# Shaping a minibinder for a cyanobacterial NADP oxidoreductase

The target is an NADP oxidoreductase from an unclassified member of the Cyanobacteriota, and the sequence used may be just one domain.

Target sequence: MPIELTSSVAEQIAQLAPGAKVVEAFNLTFVELLQADSRQFGTERPSLLYCGDDADAKAIAAGLIEECGYDAIDAGGLIKARSIEALASIWVQTAAVTGLFPNTGLNILRR

Its site comprises an exposed strand, an adjoining loop and surrounding helices, with both hydrophobic and charged side chains. The binder has 89 residues and faces it mainly with a helix and two strands.

Starting binder: MDYYIDIDIYAKYKKKGKIKIEAASITFYSKKINKKKAAKKLLKAVKKLTKKLKKKGASFFFLFLFLNIYAENGEKVPIYGLLFPFPFS

A model of the two together, with the target as the first chain:
């Protein structure tokens, strides 16, 4: 990685609550999409990356993401929150600059 | 196993140069972690909170989501998220 990311809000929360099994989720969606009647874009659902260090906690979070109408994508350990939070920052900026906000979401395409 | 599920949503916004916080909280018990019920309650709480903020004249706000799940043995599973709604003009 050519740029060093050294912290995240999620990791700080884990430090302040050392018994908690922290999972970062929902950081890649706009509230407008979350509260809409549907998350569907035609036949597609938007994707949300999530991360954490505890497999059971991650499974609960993934289930919640799916039930909210998103495709849950496991990004790995809690250290990945640094990358997810950076992605959220550029996503918000991009959506604003391009005029895509608010009726937009990220989608991980697979073949 | 019985679970205690607590959903806390905080909105941080600015009004007349001051930082303000509004909150919504929903709590329920379940014999298993009922993700469908939790999702339904989460979506409802977000909608209610954002409607309240717009009535108060908040045109821009950050939402913070905490979902706390406790097994009857006290185990906690907090879920953190950050939502960035942009205001409409």
């Amino acid at each position: 990685m050519p740029i060093e990311l050294t912290s995240s809000v999620a990791e700080q929360i884990a430090q302040l609550a050392p018994g908690a099994k922290v999972v970062e989720a929902f950081n890649l969606t706009f509230v407008e999409l979350l509260q809409a009647d549907s998350r569907q874009f035609g036949t597609e659902r938007p994707s949300l990356l999530y991360c954490g260090d505890d497999a059971d906690a991650k499974a609960i979070a993934a289930g919640l993401i799916e039930e909210c109408g998103y495709d849950a994508i496991d990004a790995g350990g809690l250290i990945k929150a640094r990358s997810i939070e950076a992605l959220a920052s550029i996503w918000v900026q991009t959506a604003a600059v391009t005029g895509l906000f608010p009726n937009t979401g990220l989608n991980i395409l697979r073949r | 196993m019985d679970y205690y599920i607590d959903i806390d949503i905080y909105a941080k916004y600015k009004k007349k140069g001051k930082i303000k916080i509004e909150a919504a909280s929903i709590t329920f018990y379940s014999k298993k972690i009922n993700k469908k019920k939790a999702a339904k309650k989460l979506l409802k709480a977000v909608k209610k909170l954002t409607k309240k903020l717009k009535k108060k004249g908040a045109s821009f706000f950050f939402l913070f989501l905490f979902l706390n799940i406790y097994a009857e043995n006290g185990e906690k599973v907090p879920i953190y998220g950050l939502l960035f709604p942009f205001p409409f003009s």

All structures and binding effects here come from computation, and only experiments could confirm them. Each candidate is built from and compared with the template, the best design so far. Residues are the binder's unless assigned to the target.

## Candidate 1

Q: What do Lys36→Arg in the helix and Leu82→Glu in strand 4 do?

A: Predicted binding is essentially unchanged, and the template stays. Lys36 rests against target Glu67, and arginine adds a salt bridge to it. Leu82 only grazes target Ala25, Phe26 and Asn27, while glutamate finds no lasting partner. The binder also docks differently, so the new bridge cannot be judged alone.

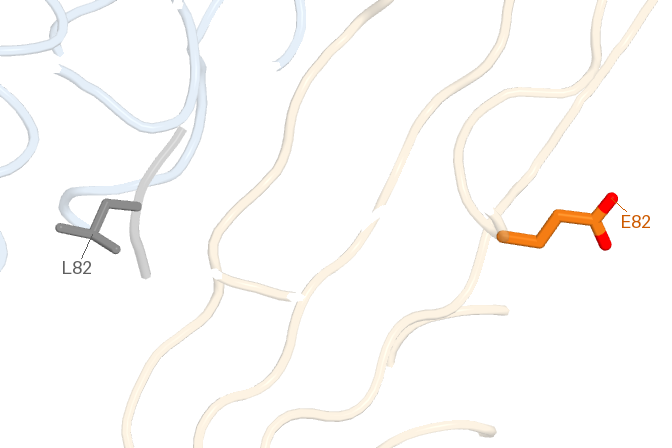
Leu82→Glu, with the old binder laid onto the new pose and no target residue near enough to draw; in close-ups, old side chains are gray, new ones orange and target residues blue. Only one of the repeated predictions is pictured each time, with dashes for its possible hydrogen bonds; the description keeps to bonds found in a majority of the models.

## Candidate 2

Q: How does the binder take Leu43→Asp in the helix, Phe61→Trp in strand 3 and Glu75→Tyr in strand 4?

A: The trio is predicted to impair binding severely, and no reliable pose emerges. In the template, Leu43 meets target Leu34 and Cys68, Phe61 meets target Val31, and Glu75 forms a salt bridge with target Lys21. Placing a carboxylate against hydrophobic residues is probably costly, though any of the three could contribute.

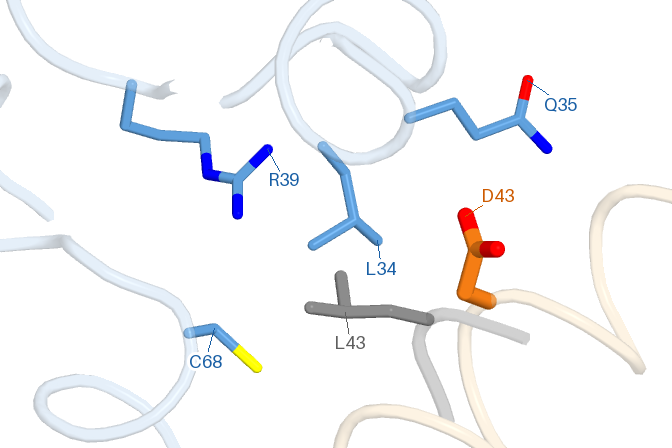
Leu43→Asp with target Leu34, Gln35, Arg39 and Cys68.

## Candidate 3

Q: What about two helix mutations, Lys36→Arg and Ala39→Arg?

A: These are computed to be highly unfavorable, leaving no trustworthy pose. Both original residues lie against target Glu67, seemingly a good partner for arginine. Since candidate 1 tolerates Arg36, albeit in another pose, the likelier problem is a long side chain in alanine's small space.

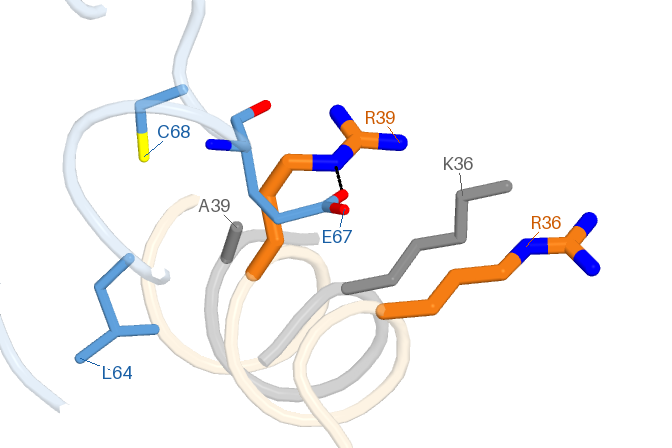
Ala39→Arg and Lys36→Arg with target Leu64, Glu67 and Cys68.

## Candidate 4

Q: What follows from Lys76→His alone, in strand 4?

A: It is predicted to strengthen binding greatly, and this becomes the template. Lysine merely brushes target Gly19 and Lys21. Histidine sits against target Ala20, and its backbone hydrogen-bonds to that of target Lys21. Removing a positive charge near that lysine may let the strands pair more closely. Elsewhere, Lys47 gains a salt bridge to target Asp37, and Leu83 reaches target Thr29.

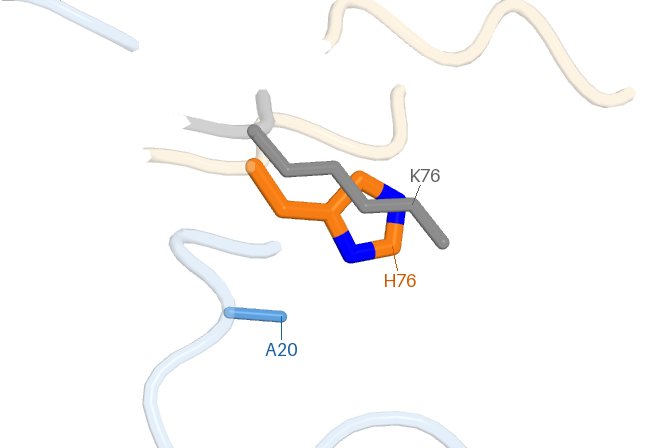
Lys76→His with target Ala20.

## Candidate 5

Q: What happens with Lys54→Tyr in the helix and Tyr80→Arg in strand 4?

A: Binding is predicted to weaken sharply. Position 54 has no persistent contact before or after. Tyr80, however, lies against target Val9, Ala10, Ile13 and Glu24, with backbone hydrogen bonds to target Val23 and Ala25. Arginine keeps none of this, and the binder docks differently, suggesting that the ring anchors the strand.

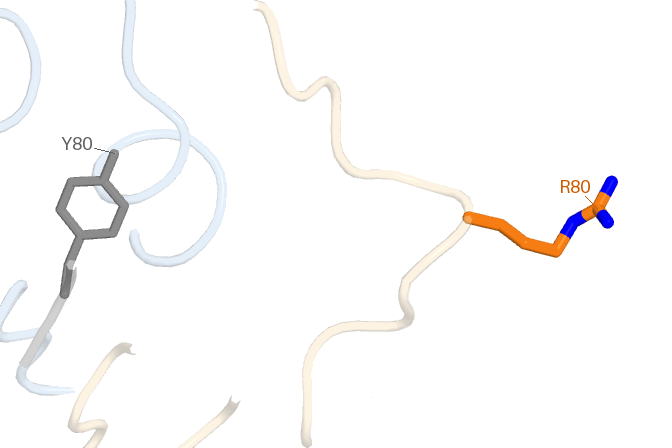
Tyr80→Arg, with the old binder laid onto the new pose and no target residue within drawing range.

## Candidate 6

Q: How do Lys47→His in the helix, Phe66→Leu in strand 3 and Leu82→Tyr fare?

A: The set is computed to be very unfavorable. His47 loses the salt bridge to target Asp37 and only skims target Gln35. Leu66 retains target Ile13 and adds Glu24, while Tyr82 meets target Gln12. The pose shifts, separating Glu75 from target Lys21 and His76 from target Ala20. New contacts elsewhere apparently cannot compensate.

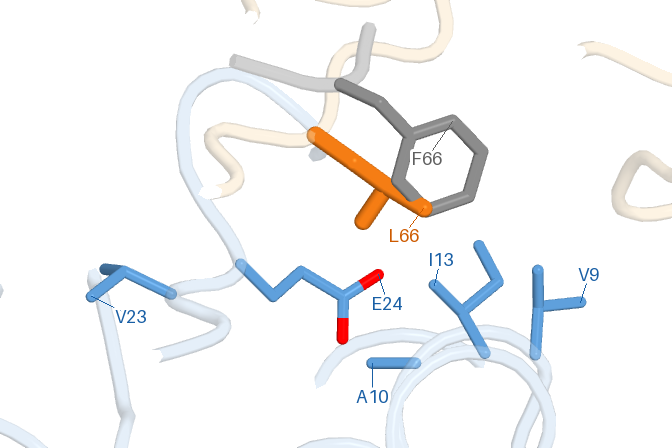
Phe66→Leu with target Val9, Ala10, Ile13, Val23 and Glu24, the old binder laid onto the new pose.

## Candidate 7

Q: What if strand 4 takes Val77→Asp, Tyr80→Asn and Leu83→Ser?

A: This is predicted to impair binding. Position 77 leaves target Ala57, position 80 gives up its packing and strand pairing, and position 83 leaves target Phe26, Thr29 and Val31. In the new pose, Ser83 makes a backbone hydrogen bond to target Gln12. Small polar groups probably cover this largely hydrophobic surface poorly.

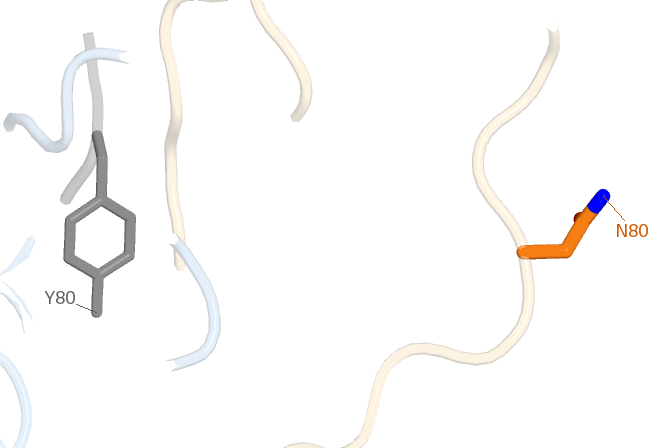
Tyr80→Asn, with the old binder laid onto the new pose and no target residue close enough to show.

## Candidate 8

Q: Where do Lys47→Met and Glu75→Ala lead?

A: They are predicted to weaken binding considerably. Methionine still touches target Gln35, but the salt bridges from position 47 to target Asp37 and from 75 to target Lys21 both vanish. The pose shifts and His76 loses its backbone hydrogen bond. The charges may help align this template, though their effects are not separated.

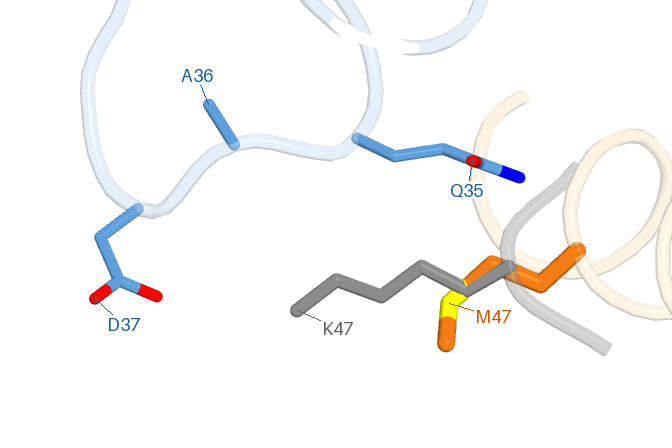
Lys47→Met with target Gln35, Ala36 and Asp37.

## Candidate 9

Q: What comes of Thr50→Val in the helix and Phe64→Arg in strand 3?

A: The pair is predicted to improve binding and becomes the template. Threonine makes only glancing contact with target Val31 and Gln35, whereas valine, with a methyl replacing the hydroxyl, settles against Gln35. Position 64 goes from no stable contact to grazing target Val9. Phe86 gains target Phe101, while Phe66 loses target Ile13 and Tyr80 loses target Ala10. Neither mutation can claim the gain alone.

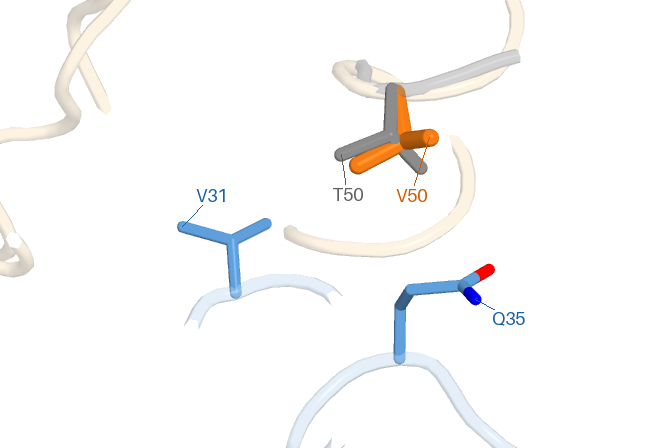
Thr50→Val with target Val31 and Gln35.

## Candidate 10

Q: What does Leu82→Tyr do by itself?

A: A large loss of binding is predicted. Leucine lightly touches target Phe26 and Asn27, but tyrosine meets target Leu16 in a different pose. The original arrangement may lack room for a ring, which could also contribute to candidate 6's result.

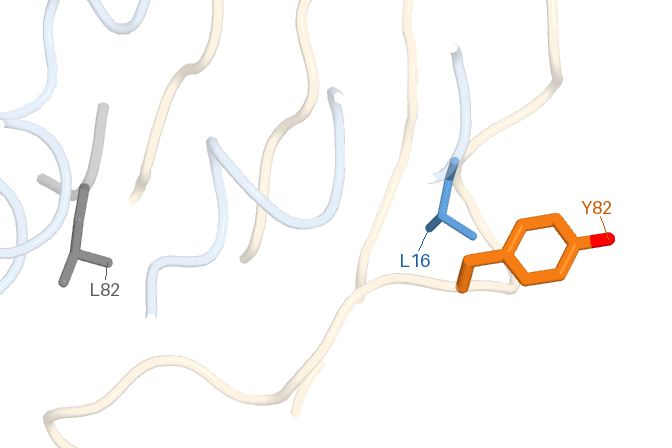
Leu82→Tyr with target Leu16, the old binder laid onto the new pose.

## Candidate 11

Q: And Lys37→Arg in the helix, with Glu75→Asp and Phe84→Pro just past strand 4?

A: The combination is computed to be strongly unfavorable. Position 37 stays clear of the target. Asp75 lacks the bridge to target Lys21, and Pro84 trades packing on target Val92 for faint contact with target Val9 and Gln12 as the binder repositions. The shorter acid or the rigid proline could be responsible.

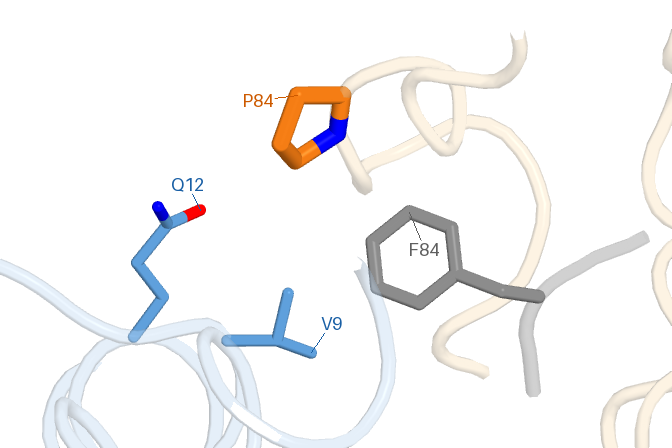
Phe84→Pro with target Val9 and Gln12, the old binder laid onto the new pose.

## Candidate 12

Q: What is the effect of Leu67→Arg in strand 3, Tyr80→His and Phe86→Trp in the tail?

A: They are predicted to impair binding heavily, and no dependable pose is found. In the template, Leu67 touches target Leu64, Tyr80 covers target Val9 and Ile13, and Phe86 meets target Glu32 and Phe101. Added charge, a more polar ring and extra bulk could each disturb these contacts.

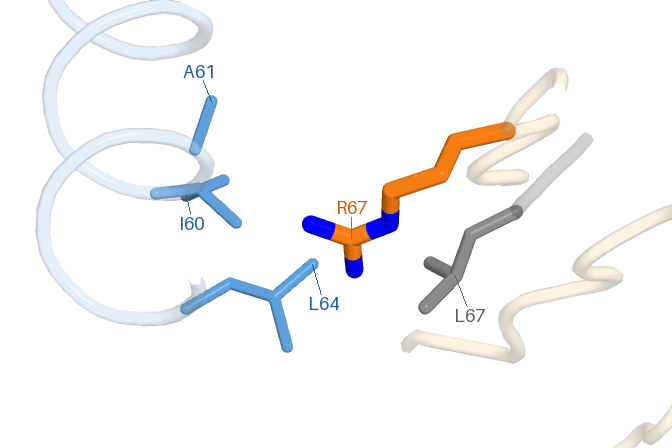
Leu67→Arg with target Ile60, Ala61 and Leu64, the variant laid onto the earlier pose.

## Candidate 13

Q: What does Pro78→Val do in strand 4?

A: Predicted binding hardly moves, so the template stands. Proline packs against target Ala20, Lys21 and Val22 and hydrogen-bonds to the backbone of target Val23. Valine has the backbone NH that proline lacks and adds a bond to target Lys21. That gain may be offset by losing proline's packing, Leu43's contacts with target Arg39 and Cys68, and Lys47's salt bridge.

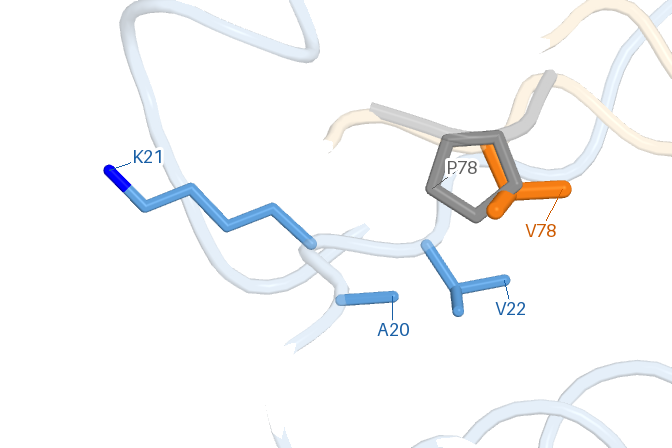
Pro78→Val with target Ala20, Lys21 and Val22.

## Candidate 14

Q: How about Leu63→Phe in strand 3 with His76→Lys?

A: Together they are predicted to weaken binding markedly. Either residue at 63 contacts target Val31. Lys76 loses histidine's packing on target Ala20 and the backbone bond to target Lys21, and Leu83 leaves target Thr29. This mirrors candidate 4, pointing mainly to position 76.

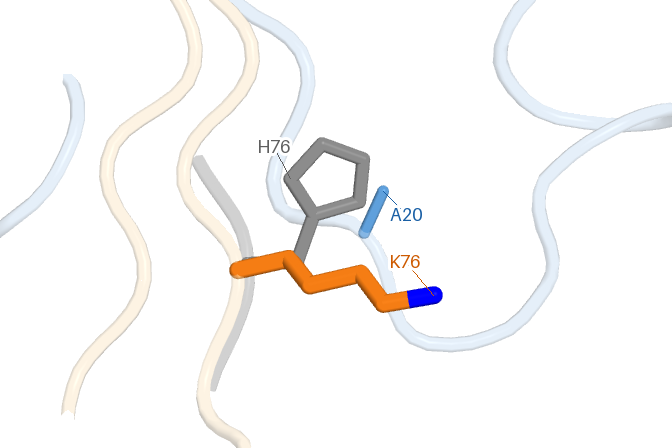
His76→Lys with target Ala20.

## Candidate 15

Q: What results from Val77→Thr and Pro78→Leu?

A: The computed effect is about neutral, and neither is kept. Threonine, shaped like valine, preserves contact with target Ala57. Leu78 bonds to the backbones of target Lys21 and Val23 while still touching Val22. As in candidate 13, lost contacts at Leu43 and Lys47 may cancel the benefit.

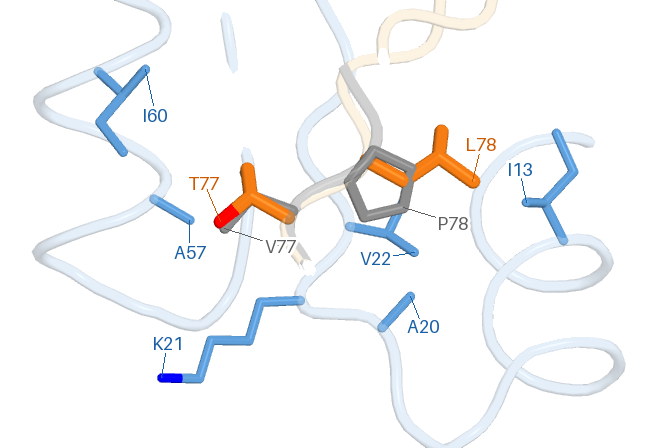
Pro78→Leu and Val77→Thr with target Ile13, Ala20, Lys21, Val22, Ala57 and Ile60.

## Candidate 16

Q: What do Lys35→Thr and Lys37→Arg in the helix do alongside Pro78→Leu?

A: They are predicted to strengthen binding, giving a new template. Position 35 keeps target Gly63 and exchanges target Ile60 for Leu64, while position 37 remains out of contact. Leu78 again makes both backbone bonds. Leu42 gains target Leu64 and Pro87 gains target Phe30, though Leu43 and Val46 shed some contacts. The shorter threonine may seat the helix better, but no single mutation is isolated.

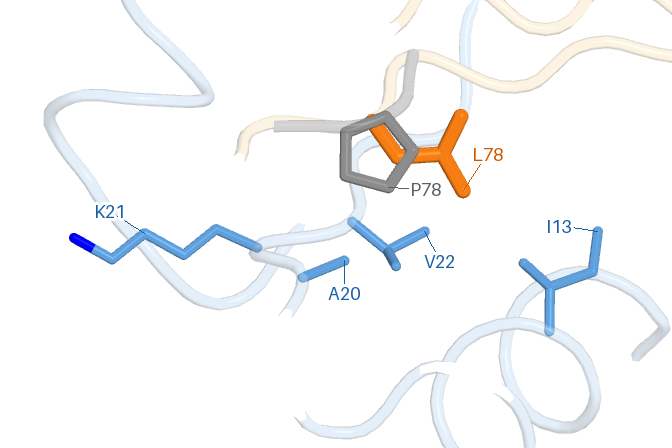
Pro78→Leu with target Ile13, Ala20, Lys21 and Val22.

## What the predictions favor

Candidate 16 is the best design overall, with a confidently modelled interface and far better predicted binding than the start. It carries Lys35→Thr, Lys37→Arg, Thr50→Val, Phe64→Arg, Lys76→His and Pro78→Leu.

Final binder: MDYYIDIDIYAKYKKKGKIKIEAASITFYSKKINTKRAAKKLLKAVKKLVKKLKKKGASFFFLRLFLNIYAENGEHVLIYGLLFPFPFS

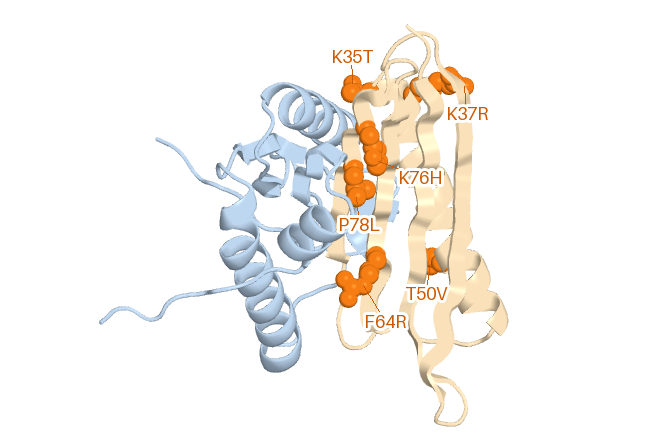
The final complex, with the target pale blue, the binder pale orange and side chains that differ from the start as orange spheres.

The predictions favor pairing binder strand 4 with target Lys21 to Ala25. Histidine rather than lysine at 76 gives the clearest single gain. Leucine at 78 adds a backbone bond, though that bond alone does not appear sufficient. Tyr80 covers target Val9, Ala10 and Ile13, and every candidate replacing it loses ground, always alongside other mutations.

Around this strand, the models favor mostly hydrophobic packing: Leu42 and Leu83 on target Phe26, Leu43 and Val46 on target Leu34, and Val50 on target Gln35. The tail's Phe84, Phe86 and Pro87 cover target Phe30, Val92 and Phe101. Compact residues at 35 and 39 fit against the target helix bearing Leu64 and Glu67.

The predictions argue against tyrosine at 82 and, less directly, against a long side chain at 39 or charges on hydrophobic patches. Lys47 and Glu75 are safest retained, although their salt bridges are not among the final design's modelled contacts.